Target, DNA-directed RNA polymerase subunit beta from Nocardia: MAMVDDTLGAITMPAELAARVRLHMQRQGIRLGPIISHPRSSRWTWLVRPDIPDDVATFARLFRAQIAVARPGGEIALPSPVRRHRGFRCWSQAPADGYRPSGMVVLTAVDACGGLSRRHRC

Starting nanobody (VHH), numbered sequentially along the chain: QVQLQESGGGLVQAGGSLRLSCAASGITSSNNHVAWYRQTPGKQRERIAIILFSLPPTYVDSVKGRFTISRDDAKNTMYLQMNSLIPEDTAVYYCNLRPLFRDDGGNFWGRGTQVTVSS

Backbone model:
């Protein structure tokens, strides 16, 4: 487990959207950073720099769009280094060097992919 | 390079109105984060209005119904319409912008404009 703080944040979204966001970020030349797959819930979690404005109304709107932004003081469940069984959370993009994209950049890509509305633009 | 120029501040009587402007250069996208902040001496800078991505604007409770954030994408300018001003609105007002898909260093601030509301 890792704690959300002023250096580590997380954005969780449906896996289908996350795959489009990943492709969009790659097309824009944006490094992905670490991504966790949650097979049981069909969701992916980006580990990010926590630069998203801490606004309750914004987070509520994101949550209604099935996008969860981890709040300070929260916990992030990381993949076990020794468990590789089907259905366990795993890295879709393994950490390499401590790099993590801006949380705002990830959300911008989500918006470009229609994740904040019913419109799909990417 | 992104540059921000703020204008429209000044002295106004309580109950009055001001419109702040923030002109941006070096940016061409309407998908940017845009926000207005304010700061009184000795306090932390407070975000009062924000347009994030394509979401509707949100406001802190103290300005909701009185202030309106907007933007004119053709002019690359964002605005803060401030109505029914009260002395508690006295502060330096800053615009804040994050360009779409920039490298991780792109979080730009204006220099600030003073708003003073007299009773």
């Amino acid at each position: 487990m890792a704690m959300v703080d002023d250096t580590l944040g997380a954005i969780t979204m449906p896996a289908e959207l996350a795959a489009r966001v990943r492709l969009h970020m790659q097309r824009q030349g944006i490094r992905l950073g670490p991504i966790i797959s949650h097979p049981r819930s069909s969701r992916w979690t980006w580990l990010v720099r926590p630069d998203i404005p801490d606004d309750v109304a914004t987070f509520a709107r994101l949550f209604r769009a099935q996008i969860a932004v981890a709040r300070p003081g929260g916990e992030i469940a990381l993949p076990s280094p020794v468990r590789r069984h089907r259905g366990f959370r795993c890295w879709s993009q393994a950490p390499a060097d401590g790099y993590r994209p801006s949380g705002m950049v990830v959300l911008t890509a989500v918006d470009a992919c229609g994740g904040l509305s019913r419109r799909h633009r990417c | 390079q992104v540059q921000l120029q703020e204008s429209g501040g000044g002295l106004v009587q309580a109950g009055g109105s001001l419109r702040l402007s923030c002109a941006a250069s070096g940016i061409t996208s309407s998908n940017n984060h845009v926000a207005w902040y304010r700061q009184t001496p000795g306090k932390q800078r407070e975000r009062i209005a924000i347009i994030l991505f394509s979401l509707p604007p949100t406001y802190v409770d103290s300005v909701k119904g009185r202030f309106t954030i907007s933007r004119d994408d053709a002019k690359n300018t964002m605005y803060l319409q401030m109505n029914s001003l009260i002395p508690e609105d006295t502060a330096v007002y800053y615009c804040n912008l994050r360009p779409l898909f920039r490298d991780d260093g792109g979080n730009f601030w204006g220099r600030g404009t003073q708003v003073t509301v007299s009773s």

Every structure and binding outcome here was computed, and none was measured experimentally.

## Mutant 1

Mutating binder Pro56 to Ile in CDR2 and Phe101 to Tyr in CDR3 was predicted to impair binding severely. In the starting design, Pro56 lay against target Arg61 and made a backbone hydrogen bond to it, while Phe101 contacted target Ile30 and Thr108. The mutant could not be placed reliably on the target, so its contacts could not show which mutation was responsible. Neither was kept.

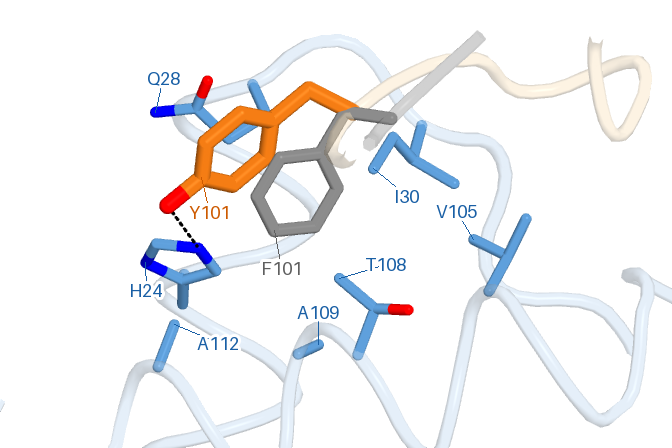
Binder Phe101 to Tyr near target His24, Ile30 and Thr108, with the old side chain gray, the new one orange and target residues blue. Here and below, any dashes link polar atoms that lie close in one sampled model; only those that persist from model to model count as bonds in the text.

## Mutant 2

With binder Phe53 changed to His and Asp104 to Val, predicted affinity was far lower than for the starting design. Phe53 in CDR2 had nestled among target Met104, Leu107, Thr108, Asp111 and Leu116, and Asp104 in CDR3 had formed a salt bridge with target Arg49. No dependable complex emerged. A smaller, more polar histidine probably suited that largely hydrophobic patch poorly, although the charge at 104 was removed at the same time.

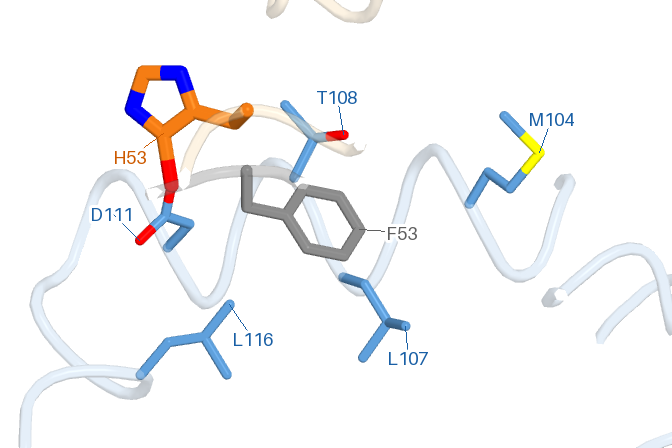
Binder Phe53 to His among target Met104, Leu107, Thr108, Asp111 and Leu116.

## Mutant 3

Binder Leu100 to Val, in CDR3, outperformed the starting design in silico and became the best design so far. Both side chains rested on target Thr108, but new hydrogen bonds appeared elsewhere: from binder His33 to Thr108, and from binder Asp103 to target Tyr99 and, through the backbone, Arg49. The shorter, branched valine may have let the loop settle more favorably against the target helix.

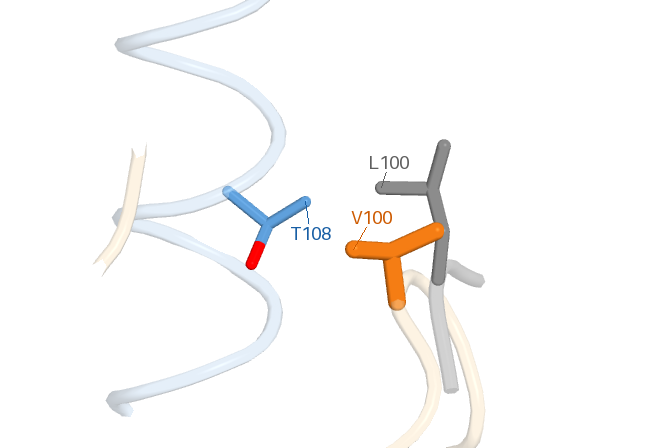
Binder Leu100 to Val beside target Thr108.

## Mutant 4

The combination of binder Ser54 to Thr and Phe101 to Tyr was predicted to be neutral, so mutant 3 was retained. Thr54 preserved both of serine's hydrogen bonds to target Asp111 and added packing against it. Tyr101 still met target Ile30 and Thr108, while also reaching Ala109 and hydrogen bonding to His24. These extra contacts brought no evident advantage. Tolerance of tyrosine here suggested that Ile56 had been the main problem in mutant 1.

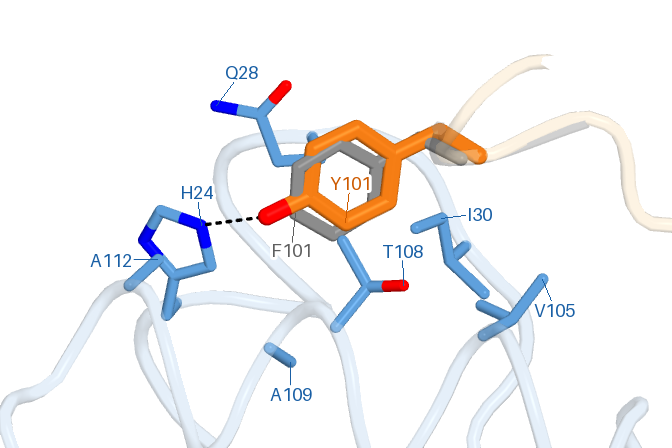
Binder Phe101 to Tyr with target His24, Ile30, Thr108 and Ala109.

## Mutant 5

Changing binder Arg98 to Gln and Gly105 to Thr, both in CDR3, was predicted to improve binding over mutant 3. Arg98 had contacted target Pro53 and hydrogen bonded to the backbone of Asp51, whereas Gln98 only grazed Pro53 and Met104. Thr105 brushed target Asp51, Ser102, Met104 and Val105, where glycine had made no consistent contact.

Elsewhere, binder Val100 gained packing against target Met104 and Val105, and binder Asn31 against Thr108. Binder His33 lost its hydrogen bond to Thr108, Phe101 its packing there, and Asp103 its bond to target Arg49. A shift of CDR3 toward the hydrophobic helix face could explain the result, but neither mutation could be credited alone. Both were carried forward.

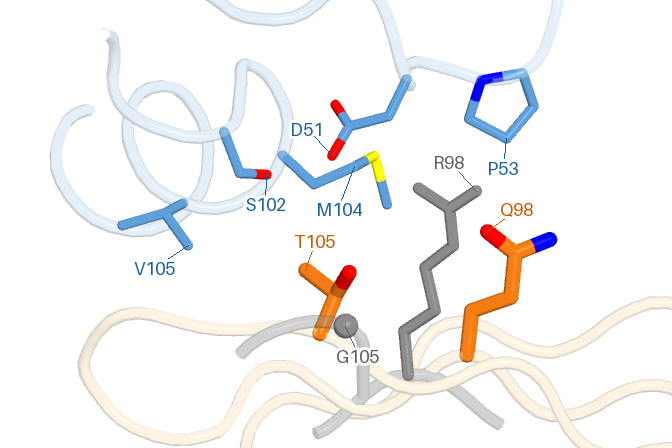
Binder Arg98 to Gln and Gly105 to Thr near target Asp51, Pro53, Met104 and Val105.

## Mutant 6

Binder Leu52 to Phe with Ser54 to Pro was predicted to be strongly deleterious relative to mutant 5. Leu52 had sat against target Pro53 and Thr58, and Ser54 had made two hydrogen bonds to target Asp111. The mutant's placement was uncertain, leaving only chemical inference: proline lacks both serine's hydroxyl and its backbone NH, and phenylalanine may have been too bulky for leucine's space.

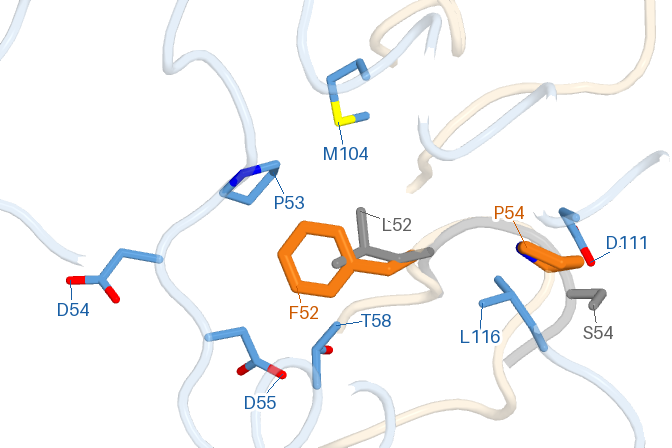
Binder Leu52 to Phe and Ser54 to Pro, overlaid on the earlier pose, near target Pro53, Thr58 and Asp111.

## Mutant 7

A mutant carrying binder Thr58 to Phe and Asp103 to Asn underperformed mutant 5 in silico. Phe58 kept the contact with target Ala57 and reached Arg61, but lost threonine's hydrogen bond to Asp55. Asn103 exchanged packing against target Ile30 for a hydrogen bond to the Arg31 backbone.

Binder Asp104 gained a salt bridge to target Arg49, and Thr105 a contact with Met104. However, binder Asn31, Arg47 and Leu52 lost interactions with target Thr108, Asp54 and Pro53, respectively. Loosening along the target's Pro53 to Asp55 loop may have outweighed the gains.

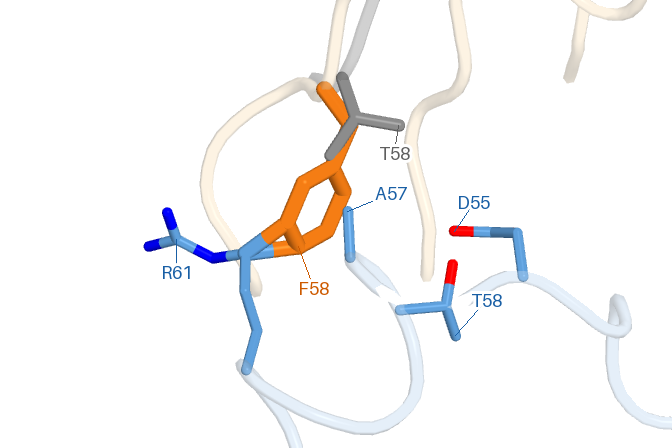
Binder Thr58 to Phe beside target Asp55, Ala57 and Arg61.

## Mutant 8

After binder His33 was changed to Asn and Gln98 back to Arg, predicted affinity was higher than for mutant 5. Asn33 in CDR1 contacted target Met104, as histidine had. Arg98 leaned on target Pro53, which glutamine had only skimmed. Its longer side chain may have helped, but arginine had been removed in the favorable mutant 5, so the contacts did not settle the cause. This became the best design so far.

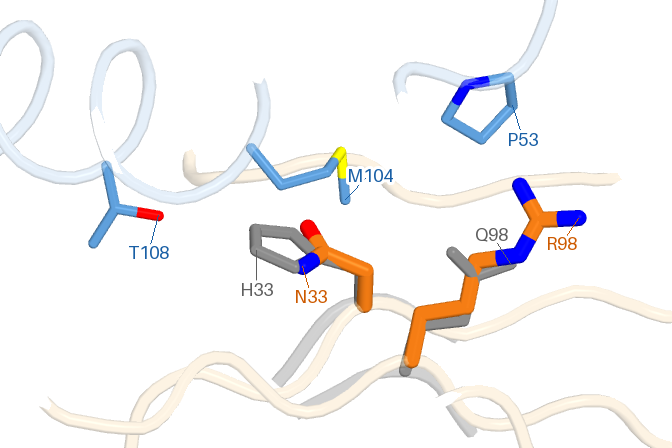
Binder His33 to Asn and Gln98 to Arg with target Pro53, Met104 and Thr108.

## Mutant 9

Binder Phe53 to Lys plus Leu55 to Gln greatly underperformed mutant 8 in silico. Phe53 had covered the patch around target Met104 and Leu107, while Leu55 touched target Leu62 and Leu116. Modelling gave no trustworthy arrangement for the mutant. Burying charged and polar groups against these nonpolar side chains would probably cost hydration with little in return.

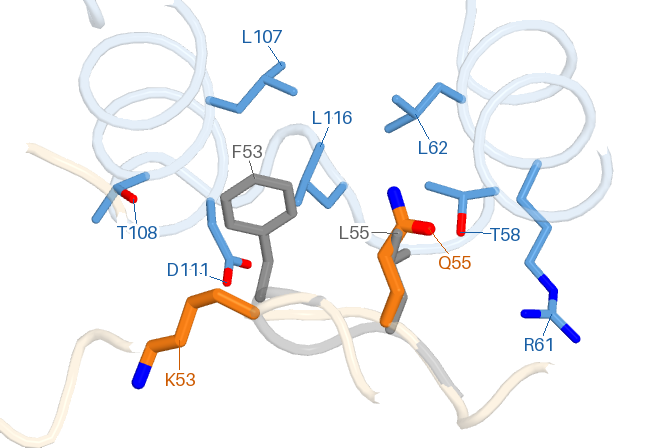
Binder Phe53 to Lys and Leu55 to Gln, overlaid on the earlier pose, near target Leu62, Leu107 and Leu116.

## Mutant 10

On its own, binder Pro56 to Trp was predicted to impair binding sharply compared with mutant 8. Trp56 retained the backbone hydrogen bond and packing with target Arg61 and also reached Arg118, while binder Asn31 lost touch with target Thr108. These modest differences did not explain so large a drop. Proline's constrained backbone may have helped shape CDR2, which would also fit the result with isoleucine in mutant 1.

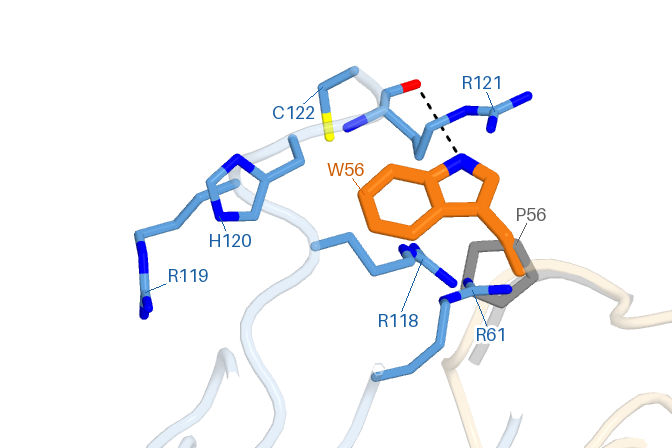
Binder Pro56 to Trp with target Arg61 and Arg118 through Cys122.

## Mutant 11

Mutation of binder Leu52 to Met and Phe53 to Val left predicted affinity far below that of the best design so far. The original pair had spanned the target from Pro53 and Thr58 to the patch around Leu107, and no reliable binding mode was found without them. Both replacements were hydrophobic, so size and shape apparently mattered too. Valine may have been too short, though methionine's contribution could not be separated.

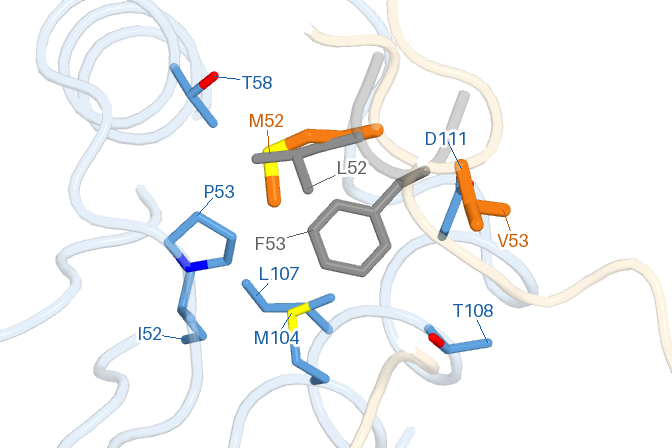
Binder Leu52 to Met and Phe53 to Val, overlaid on the earlier pose, near target Pro53, Met104 and Leu107.

## Mutant 12

Binder Phe53 to Leu together with Leu55 to Trp was predicted to be deleterious, and mutant 8 stayed in place. Leu53 held on to target Met104, Leu107 and Leu116 but no longer reached Thr108 or Asp111. Trp55 added target Thr58 and Arg61 to the existing Leu62 and Leu116 contacts. Binder Asn33, Arg47 and Ile50 lost interactions with target Met104, Asp54 and Pro53, respectively. Leucine may have underfilled its site, or the bulky tryptophan may have displaced its neighbors.

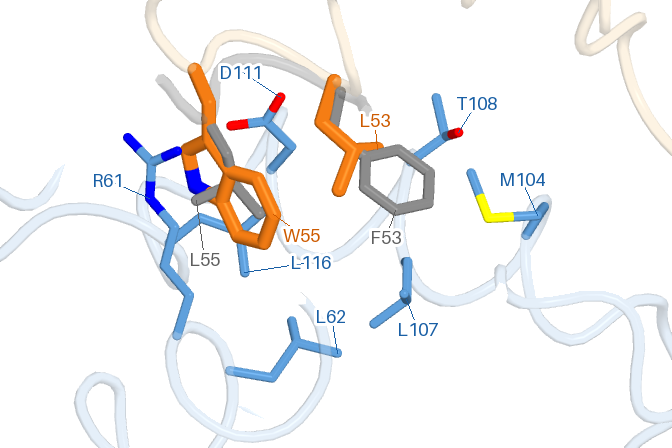
Binder Phe53 to Leu and Leu55 to Trp among target Arg61, Leu62, Met104, Leu107 and Leu116.

## Mutant 13

Predicted affinity for binder Arg98 to His with Asp104 to Val was essentially unchanged from mutant 8, and neither mutation was adopted. His98 contacted target Met104 instead of Pro53. Asp104 had only lightly touched target Arg49 and Val105, and valine made no persistent contact. Binder Leu55 gained packing with target Arg61, while binder Pro56 and Arg102 lost hydrogen bonds to Arg61 and Gly29, respectively. Tolerance of Val104, albeit in a different background, pointed toward His53 as the likelier problem in mutant 2.

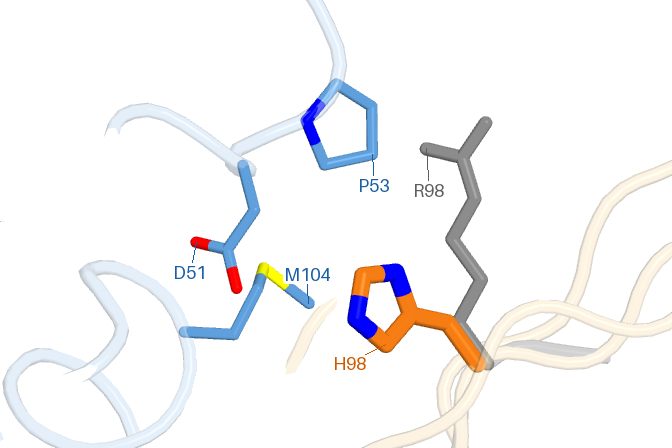
Binder Arg98 to His near target Asp51, Pro53 and Met104.

## Mutant 14

The single binder mutation Ser54 to Ala was predicted to be highly deleterious against mutant 8. Serine had hydrogen bonded to target Asp111 through both backbone and side chain, and the alanine mutant yielded no credible complex. Because only the hydroxyl was removed, its bond to the carboxylate appeared important. This agreed with mutant 4, where threonine preserved that bond.

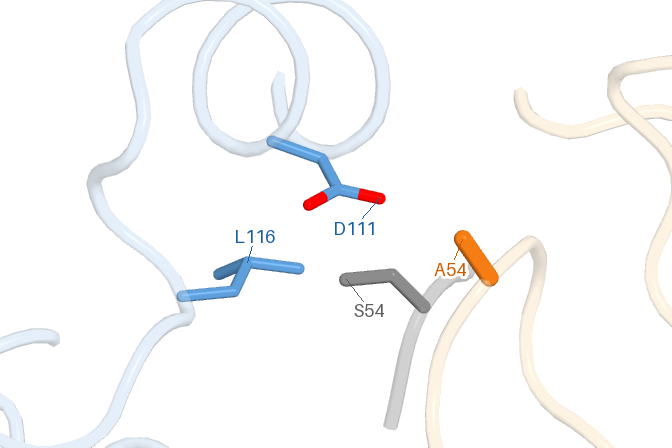
Binder Ser54 to Ala, overlaid on the earlier pose, beside target Asp111 and Leu116.

## Mutant 15

Pairing binder Asn33 to Tyr with Ile50 to Gly gave lower predicted affinity than mutant 8. Tyr33 retained target Met104 and extended to Pro53, but glycine gave up isoleucine's contact with that proline. Binder Leu52 traded target Pro53 for Leu62 and Met104, and binder Ser54 lost its backbone hydrogen bond to Asp111. The added ring seemingly did not compensate for the altered seating of CDR2.

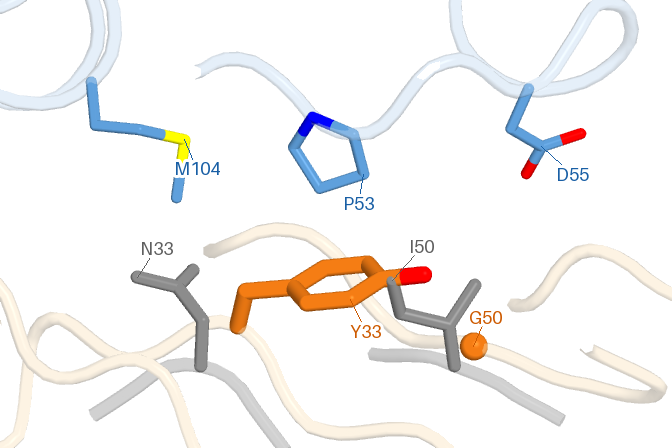
Binder Asn33 to Tyr and Ile50 to Gly near target Pro53, Asp55 and Met104.

## Mutant 16

With binder Ser54 changed to Thr and Thr58 to Arg, the design underperformed mutant 8 in silico by a wide margin. The original residues had hydrogen bonded to target Asp111 and Asp55, respectively, and the mutant's contacts could not be assigned reliably. Since Thr54 had been tolerated earlier, Arg58 was the likelier cause. Despite a charge complementary to Asp55, it may have been too long to fit beside target Ala57, or been repelled by Arg61.

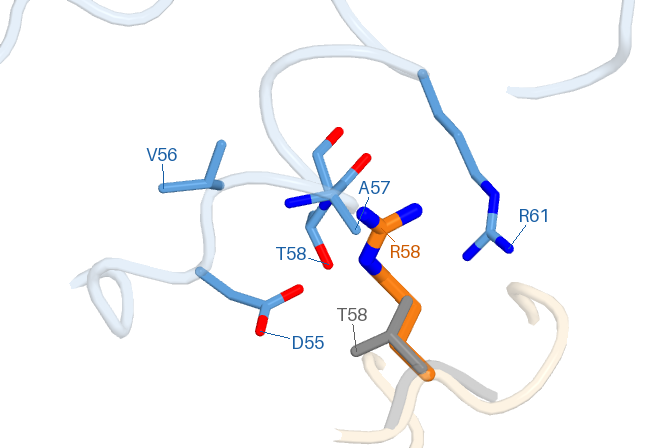
Binder Thr58 to Arg, overlaid on the earlier pose, near target Asp55, Ala57 and Arg61.

## Final design

Mutant 8 was the best overall, with predicted affinity far higher than at the start. It carried binder His33 to Asn, Leu100 to Val and Gly105 to Thr, with position 98 restored to arginine.

Final sequence: QVQLQESGGGLVQAGGSLRLSCAASGITSSNNNVAWYRQTPGKQRERIAIILFSLPPTYVDSVKGRFTISRDDAKNTMYLQMNSLIPEDTAVYYCNLRPVFRDDTGNFWGRGTQVTVSS

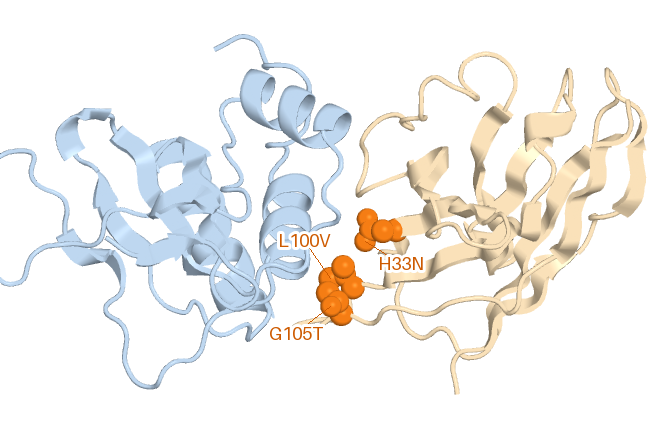
The whole final complex, with the target pale blue, the binder pale orange and side chains that differ from the start as orange spheres.

## What the predictions favored

The predictions favored keeping CDR2 intact as the core of the interface. Binder position 53 was best served by a large nonpolar ring against target Met104, Leu107 and Leu116, and position 54 by a small hydroxyl side chain directed at Asp111. Aliphatic Ile50, Leu52 and Leu55 covered target Pro53, Leu62 and Leu116, and proline was preferred at 56, beside Arg61. Binder Thr58 and framework Arg47 supplied a hydrogen bond and a salt bridge to target Asp55.

The predicted gains came from CDR1 and CDR3: a compact valine at 100 against the target helix, plus Asn33 and Thr105, whose individual contributions were never isolated. Binder positions 98, 101 and 104 appeared more permissive.

The clearest changes to avoid were removing the hydroxyl at binder position 54 and placing tryptophan at 56. Paired mutations also argued against polar or smaller residues at 53, glycine at 50 and bulky residues at 58. Extra contacts from larger side chains did not by themselves raise predicted affinity.